Interviewer: The feature that stands out on this target is an exposed loop phenylalanine, with a methionine and a tryptophan on nearby strands and two arginines not far off. What are we looking at?

Designer: A COG3650 family protein from Novosphingobium, possibly just one domain of it, with a nanobody as the binder. The structures are computed models, and each verdict on binding comes from a model's estimate of the interface; nothing here is measured.

Interviewer: Here are the two starting sequences, each numbered straight along its chain.

Target: MPGDAADHRPWNGITAQETVHFMGTEPFWNGTVGPRGLTYATPGDEKGETAPVTRFAGRGGVSFSGVLSDKPTTLVVTPGECSDGMSDARYPFIVTLRIGETTLKGCGWTDREPRSRTGG
Starting binder: QVQLQESGGGLVQPGGSLRLSCTASESIYSSPLWGWYRQISGKERELVARIMFFGVLADYSDSVKGRFTITRDNTKNTVYLQMNSLKRGDTAVYYCNAVIRKSGEKHEIWGQGTQVTVSS

Predicted complex (target, then binder):
């Protein structure tokens, strides 16, 4: 908890230019978020919906805020080991997505911080 | 209950192409992950490619990236593996796999396999 002026910098684990890939399995959803916006897809909307977002980098992660289907939407990405519960893949980020009153939890990765390999 | 049927295997010359198909006996919208695995004689089964049946998630092992393409036709409950530029090292039994969630638990379903032989 020591206060050092150099330690006030935002978390840099995911840059503004990077795309975060994300997915969840309860319910099933996936998408991406980055400079081209947030895309969110489900089994009932296979191509997904894309919306612009505003990025904020805090000390422990990044968040992206926008609107999907006319509902306030926030996607938060934090570092942490994550499992999808349906494979042996390990993911470097935990993702929380709120769309209106619905909150979804899942996993994320980037090209620089990929999923660990699953058998190959 | 759900059964997977592979087809499309066979004998092909190096540099040739094959398309494998995997059809489910019932709707698989509750199965977010489909995959192709292969077993080269004397080795353990290894991942070739994975896809979710919605969104844009597809994943490939390094050994097939750029040569193989996994796609889906959700209206036919079918996943395809287009295999181009085949090499002798691609000779294997290819298995289709689907992961379903039933009663909140993961269940894997495997096909019986289809032989691919690359030989001149």
């Amino acid at each position: 908890m020591p206060g050092d002026a150099a330690d006030h910098r935002p978390w840099n684990g995911i840059t503004a230019q990077e795309t975060v890939h994300f997915m969840g399995t309860e319910p099933f959803w996936n998408g991406t978020v980055g400079p081209r916006g947030l895309t969110y897809a489900t089994p009932g909307d296979e191509k997904g919906e894309t919306a612009p977002v505003t990025r904020f980098a805090g000390r422990g992660g990044v968040s992206f805020s926008g609107v999907l289907s006319d509902k306030p939407t926030t996607l938060v990405v934090t570092p942490g080991e994550c499992s999808d519960g349906m494979s042996d893949a390990r993911y470097p980020f935990i993702v929380t997505l709120r769309i209106g009153e619905t909150t979804l939890k899942g996993c994320g990765w980037t090209d620089r911080e990929p999923r660990s390999r699953t058998g190959g | 209950q759900v059964q997977l049927q592979e087809s499309g295997g066979g004998l092909v010359q190096p540099g040739g192409s094959l398309r494998l198909s995997c059809t489910a006996s019932e709707s698989i919208y509750s199965s977010p992950l489909w995959g192709w695995y292969r077993q080269i004689s004397g080795k353990e089964r290894e991942l070739v490619a994975r896809i979710m049946f919605f969104g844009v998630l597809a994943d490939y092992s390094d050994s097939v990236k750029g040569r193989f393409t996994i796609t889906r036709d959700n209206t036919k409950n079918t996943v395809y593996l287009q295999m181009n530029s085949l090499k002798r090292g691609d000779t294997a039994v290819y298995y289709c796999n689907a992961v379903i969630r039933k009663s909140g638990e993961k269940h894997e379903i495997w096909g019986q396999g289809t032989q691919v032989t690359v030989s001149s």

Designer: That phenylalanine is the target's F28. In the starting model, binder residues P32 (CDR1), F54 (CDR2) and R101 (CDR3) all touch it. Binder L57 covers the target's M23 and W109, and binder D59 forms a salt bridge with the target's R115.

Interviewer: My supervisor wants this checked: with three CDR2 changes, R50→L, F54→S and V56→L, is the binder better than the baseline?

Designer: No, they're predicted to be on par, so the starting design stays the baseline. F54 lies against F28, W29, N30 and P43 of the target; S54 keeps only a hydrogen bond to N30 and contact with E46. L50 grazes R117, and L56 finds no lasting partner. The binder also shifts, bringing its L33 onto M86 and L47 onto R117, which may offset the lost aromatic contact.

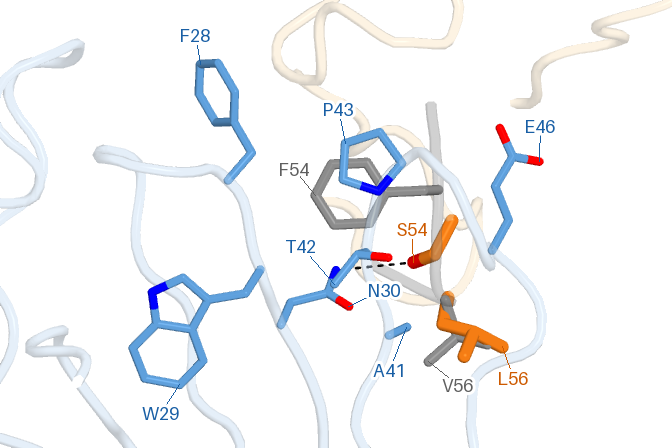
F54→S and V56→L near target residues F28, N30, P43 and E46, with the old side chains in gray, the new ones in orange and the target in blue. Each close-up shows one of several predicted models, with close polar atoms joined by dashes; the text counts only contacts that most of the models share.

Interviewer: What's M52→Y, in CDR2, likely to do to binding?

Designer: Likely enhance it, and Y52 joins the baseline. M52 rests against the target's M23 and N30. Y52 keeps M23 and adds hydrogen bonds to D84, S87 and Y91. Tyrosine suits this mixed patch, probably because it offers both a ring and a polar hydroxyl. The pose shifts too, and binder R50 now forms a salt bridge with the target's D88.

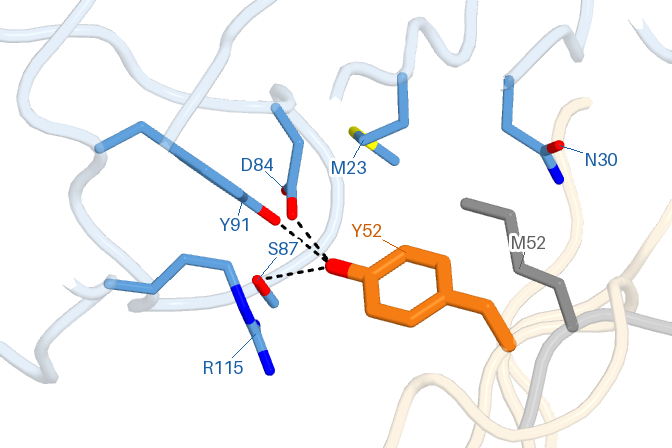
M52→Y beside target residues M23, D84, S87 and Y91.

Interviewer: Answer with up, down or flat: how does F54→Q affect binding?

Designer: Down, by prediction, so F54 stays. The phenylalanine spreads over W29, N30, A41, T42, P43 and E46 of the target, while Q54 only brushes E46. The likely reason is that a flexible polar chain can't replace a broad aromatic face here. This change came alone, so the loss belongs to it.

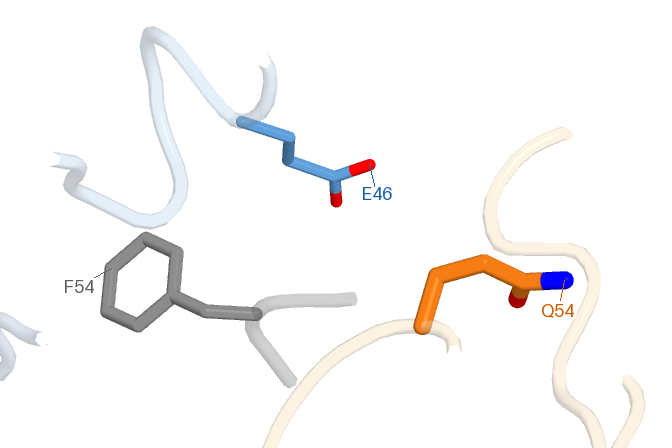
F54→Q near the target's E46, with the old binder laid onto the new pose.

Interviewer: How would Y52→I, L57→N and D59→V, all in CDR2, change the binder's engagement with the target?

Designer: They're predicted to weaken it severely, and the baseline stands. Y52 brings its hydrogen bonds, L57 covers W109 and R115, and D59 holds its salt bridge with R115. With all three replaced, the model settles on no dependable placement, so there are no new contacts to read. Losing D59's negative charge opposite an arginine plausibly hurts, but the round can't divide the blame.

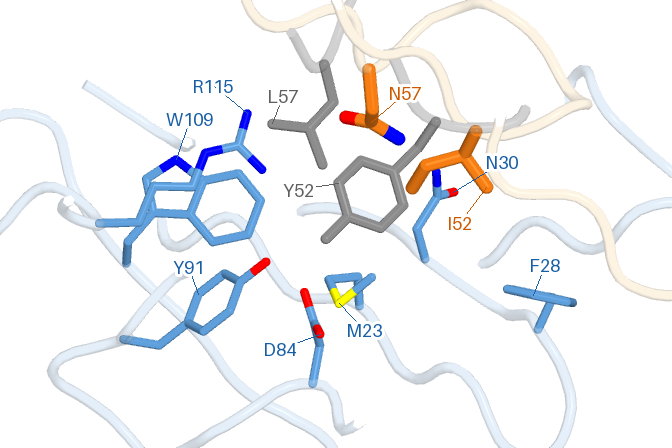
Y52→I and L57→N near target residues M23, D84, Y91, W109 and R115.

Interviewer: Back to position 54. Is the F54→W version a better binder than the baseline?

Designer: Yes, it's the better binder by prediction, and W54 is carried forward. It still covers the target's N30, A41, T42, P43 and E46, though it gives up W29. Nearby, V56 gains N30 and Y52 loses its hydrogen bond to D84. Tryptophan's larger aromatic surface probably suits this stretch.

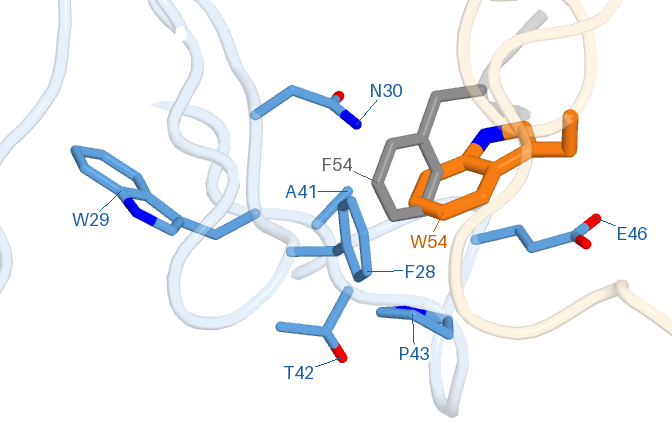
F54→W over target residues N30, A41, T42, P43 and E46.

Interviewer: What are F53→V and D59→E in CDR2, with G104→N in CDR3, likely to do to binding?

Designer: Likely diminish it, and by a lot; the baseline is unchanged. F53 sits on M23, F28 and N30 of the target, D59 pairs with R115, and G104 only skims E26. The changed binder has no trustworthy pose. Valine offers less surface than phenylalanine, which may contribute, but the three changes can't be separated.

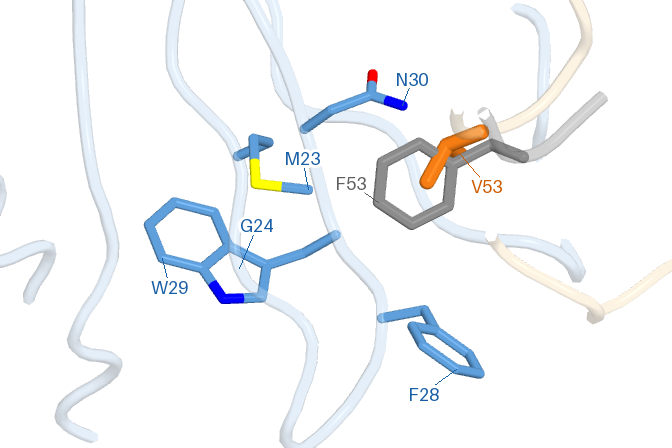
F53→V near target residues M23, F28 and N30.

Interviewer: Up, down or flat: W54→N in CDR2 with K106→N in CDR3?

Designer: Down, and the predicted drop is large, so neither is kept. W54 covers the run from N30 to E46 described earlier, and K106 lies along the target's M86. Again the model gives no reliable placement. Small, polar asparagine is a poor stand-in for tryptophan's surface, which is a likely part of the cause, though K106→N could share it.

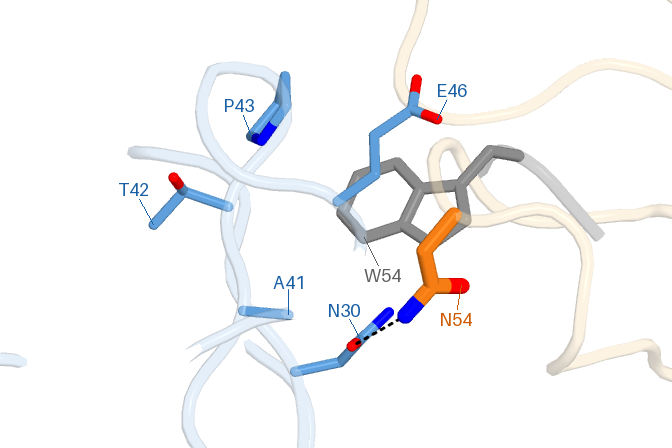
W54→N near target residues N30, A41, T42, P43 and E46.

Interviewer: How would S31→I in CDR1 and R101→K in CDR3 change engagement?

Designer: They're predicted to leave it about the same, so the baseline keeps S31 and R101. S31 touches F28, whereas I31 has no lasting contact in this pose. R101 forms a salt bridge with the target's E26 and a hydrogen bond to T25. K101 preserves both and reaches M86. Lysine carries the same positive charge, which probably explains why so little changes there.

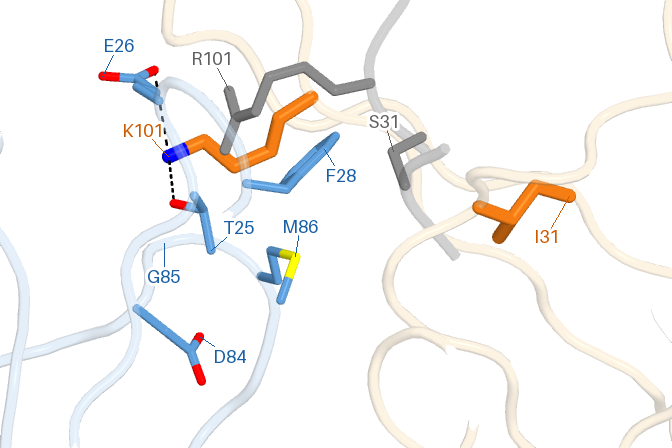
S31→I and R101→K near target residues T25, E26, F28 and M86.

Interviewer: My supervisor would ask about this pair too: do Y29→L in CDR1 and G55→I in CDR2 make a better binder than the baseline?

Designer: Yes, a better one by prediction, and both are carried forward. Y29 has a hydrogen bond to the target's E46, and L29 touches nothing steadily. G55 has no side chain to offer, while I55 reaches M23, N30 and W109. The added greasy contact probably outweighs the lost hydrogen bond, though the changes weren't tried apart.

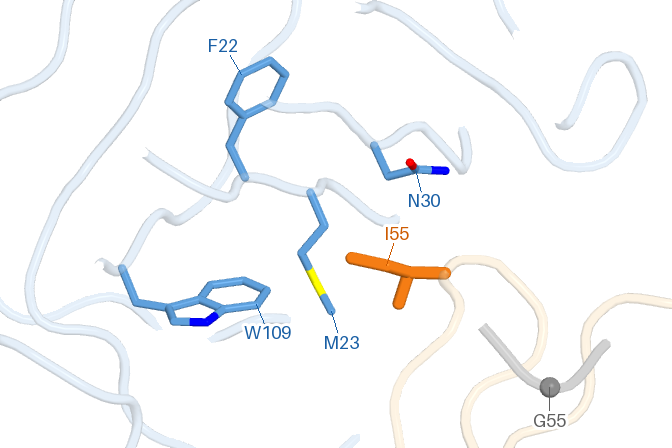
G55→I near target residues M23, N30 and W109, with the old binder laid onto the new pose.

Interviewer: What are S31→Y and R50→N likely to do to binding?

Designer: Likely diminish it, so both are dropped. Y31 finds no stable contact. R50 has a salt bridge with the target's D88, despite lying close to the like-charged R115 and R117; N50 merely grazes S87. Uncharged asparagine can't restore that charge pairing, a plausible reason for the decline, but the two changes came together.

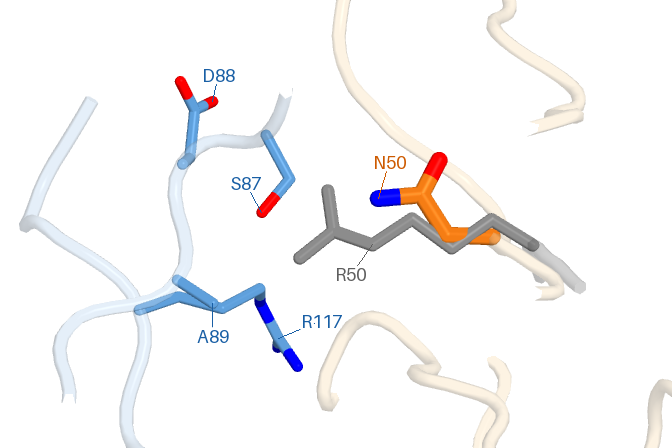
R50→N near target residues S87, D88 and R117.

Interviewer: Up, down or flat for two subtle CDR2 changes, I55→L and L57→V?

Designer: Down, by prediction, and the baseline keeps I55 and L57. L55 holds M23 and W109 but loses N30. L57 covers W109 and R115, while the shorter V57 just reaches R115. Reduced contact with W109 may be the cost, though either change could be responsible.

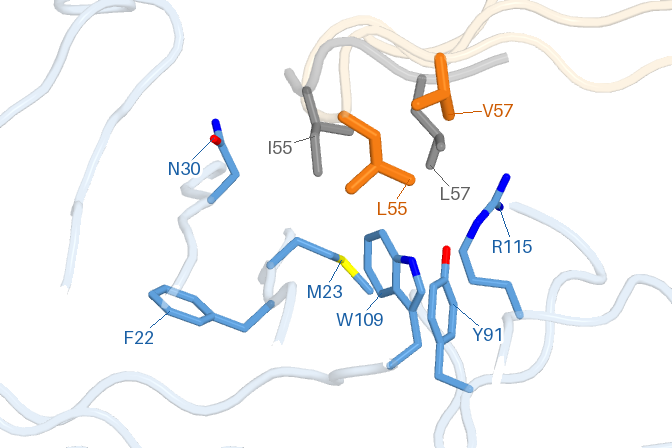
I55→L and L57→V near target residues M23, N30, W109 and R115.

Interviewer: How would S31→I, F53→G and K102→R, one in each CDR, change engagement?

Designer: They're predicted to strengthen it, and all three enter the baseline. I31 now sits against the target's F28 and P43, where S31 only skimmed F28. G53 gives up F53's contact with P43, and position 102 touches nothing before or after. The greasy I31 looks the likeliest contributor, but the round doesn't isolate it.

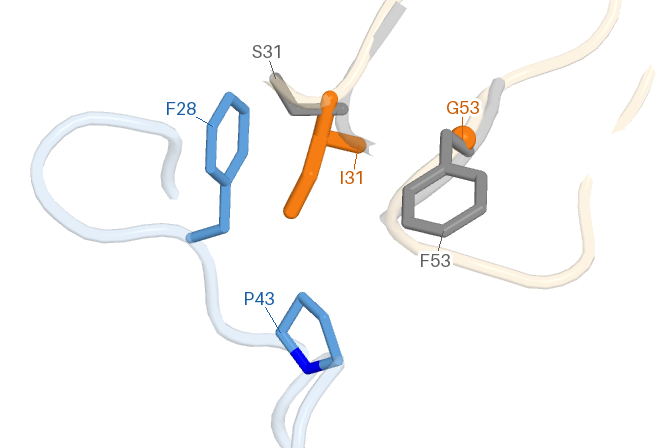
S31→I and F53→G near target residues F28 and P43.

Interviewer: Is the version with P32→G, A58→T and R101→L a better binder than this baseline?

Designer: No, they're predicted to be on par, and the baseline stays. G32 brushes F28 and M86, and T58's backbone gains a hydrogen bond to R115. L101 gives up the salt bridge with E26 but touches T25, E26 and M86. I31 also leaves F28 and P43. Leucine's greasy contact with M86 may offset part of the lost charge pairing.

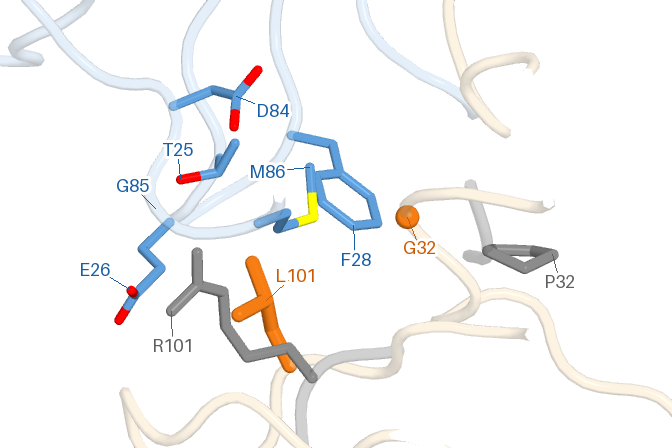
P32→G and R101→L near target residues T25, E26, F28 and M86.

Interviewer: What's I100→K, in CDR3, likely to do to binding?

Designer: Likely diminish it, and strongly; I100 stays. Both side chains only skim the target's M86. Elsewhere, I31 leaves F28 and P43, but it did so in the previous round without a predicted penalty. The contacts therefore don't explain the size of this drop. A positive charge beside a greasy methionine may be part of it.

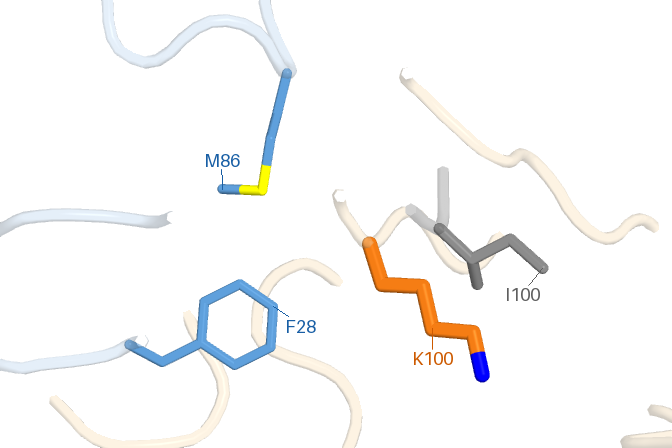
I100→K near target residues F28 and M86.

Interviewer: Up, down or flat: the same I100→K, now with R101→L?

Designer: Down, by prediction, though less steeply than I100→K alone. K100 makes no steady contact, and L101 swaps T25 and E26 for F28 and M86. With K100 present, leucine at 101 seems to soften the loss, perhaps because it removes one of two neighboring positive charges. The baseline stands.

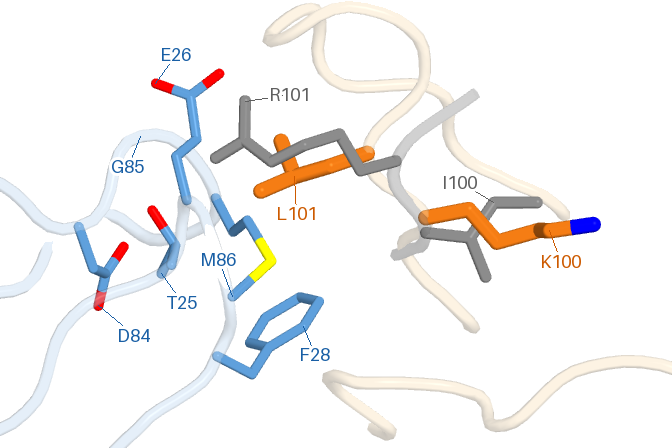
I100→K and R101→L near target residues T25, E26, F28 and M86.

Interviewer: How would D59→E, V99→T and R101→T change engagement?

Designer: They're predicted to weaken it greatly, so none is kept. E59 retains the salt bridge with R115, and T99 still touches M86. T101 loses both T25 and E26 and only skims M86. Threonine is too short to do what arginine does there, but L101 also lost the salt bridge without such a fall. The contacts leave the size of this one unexplained.

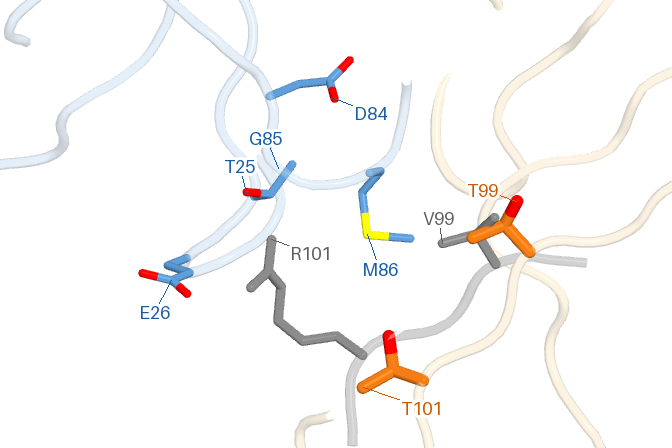
V99→T and R101→T near target residues T25, E26 and M86.

Interviewer: Is the A58→F version, a single CDR2 change, a better binder than the baseline?

Designer: No, the prediction puts them on par, and A58 stays. Alanine and phenylalanine alike only graze R115. The bulky ring finds no new partner, which probably explains the flat result.

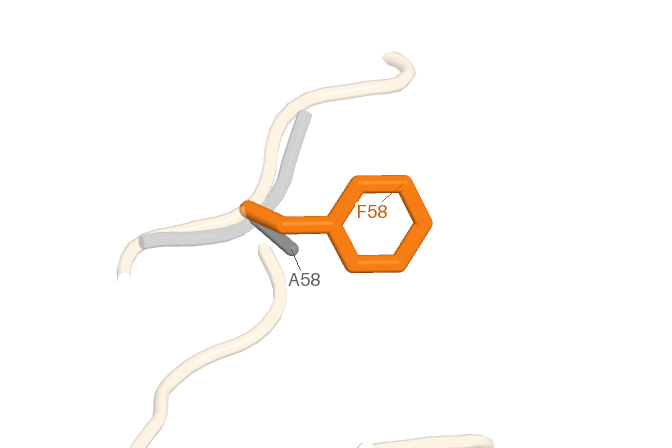
A58→F, with no target residue close enough to be drawn.

Interviewer: What are P32→G, I100→K and R101→L together likely to do to binding?

Designer: Likely nothing, so the baseline holds. L101 touches T25, E26 and M86, while Y52 trades its hydrogen bond to R115 for ones to D84, S87 and Y91. Without P32→G, the other two changes were predicted to be worse, so glycine at 32 appears to help in this setting. Its flexibility may let the loops adjust.

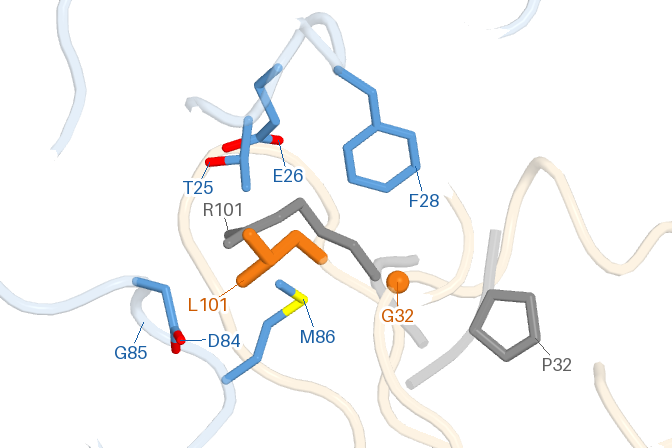
P32→G and R101→L near target residues T25, E26, F28 and M86.

Interviewer: Up, down or flat: I31→V, Y52→I and W54→M?

Designer: Down, with a large predicted loss. V31 only skims F28, I52 loses the hydrogen bond to R115, and M54 no longer reaches M23, T25, F28 or M86, though it holds N30 and P43. Two aromatic side chains disappear at once, a likely cause, but the blame can't be divided.

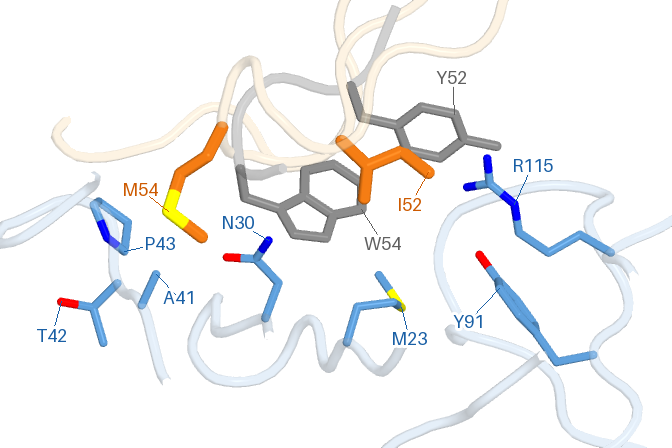
Y52→I and W54→M near target residues M23, N30, P43 and R115.

Interviewer: So which design stands as the overall best?

Designer: The baseline with Y29→L, S31→I, M52→Y, F53→G, F54→W, G55→I and K102→R. It's predicted to be far better than the start, with a confidently modelled interface.

Final binder: QVQLQESGGGLVQPGGSLRLSCTASESILSIPLWGWYRQISGKERELVARIYGWIVLADYSDSVKGRFTITRDNTKNTVYLQMNSLKRGDTAVYYCNAVIRRSGEKHEIWGQGTQVTVSS

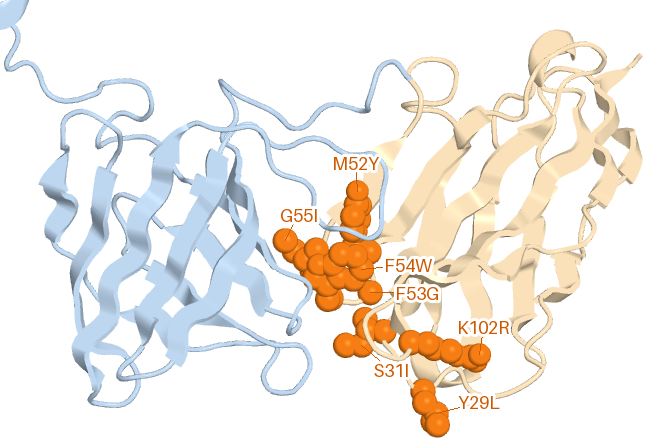
The whole final complex, target in pale blue and binder in pale orange, with the side chains that differ from the start as orange spheres.

Interviewer: What does this target want from a binder?

Designer: The predictions favor a CDR2 that is aromatic and greasy at its center and charged at its edges. The clearest evidence is at 52 and 54, where single changes favored tyrosine over methionine and tryptophan over phenylalanine, with glutamine worse. Serine at 54 came out level, but only alongside other changes and a shifted pose.

Around them, I55 and L57 suit M23 and W109, and I31 suits F28 and P43. The evidence for those comes from combined changes, so it's softer. D59 against R115 and R50 against D88 look worth keeping, with the same caution. Glutamate at 59 kept its salt bridge, yet its round fared badly.

In CDR3, position 101 seems flexible: lysine or leucine can be level with arginine, depending on the neighbors, while threonine appeared only in a much poorer combination. The predictions advise against lysine at 100 on its own, though changes at 32 and 101 can offset it. They also give no reason to add bulk at 58, where a large ring gained nothing.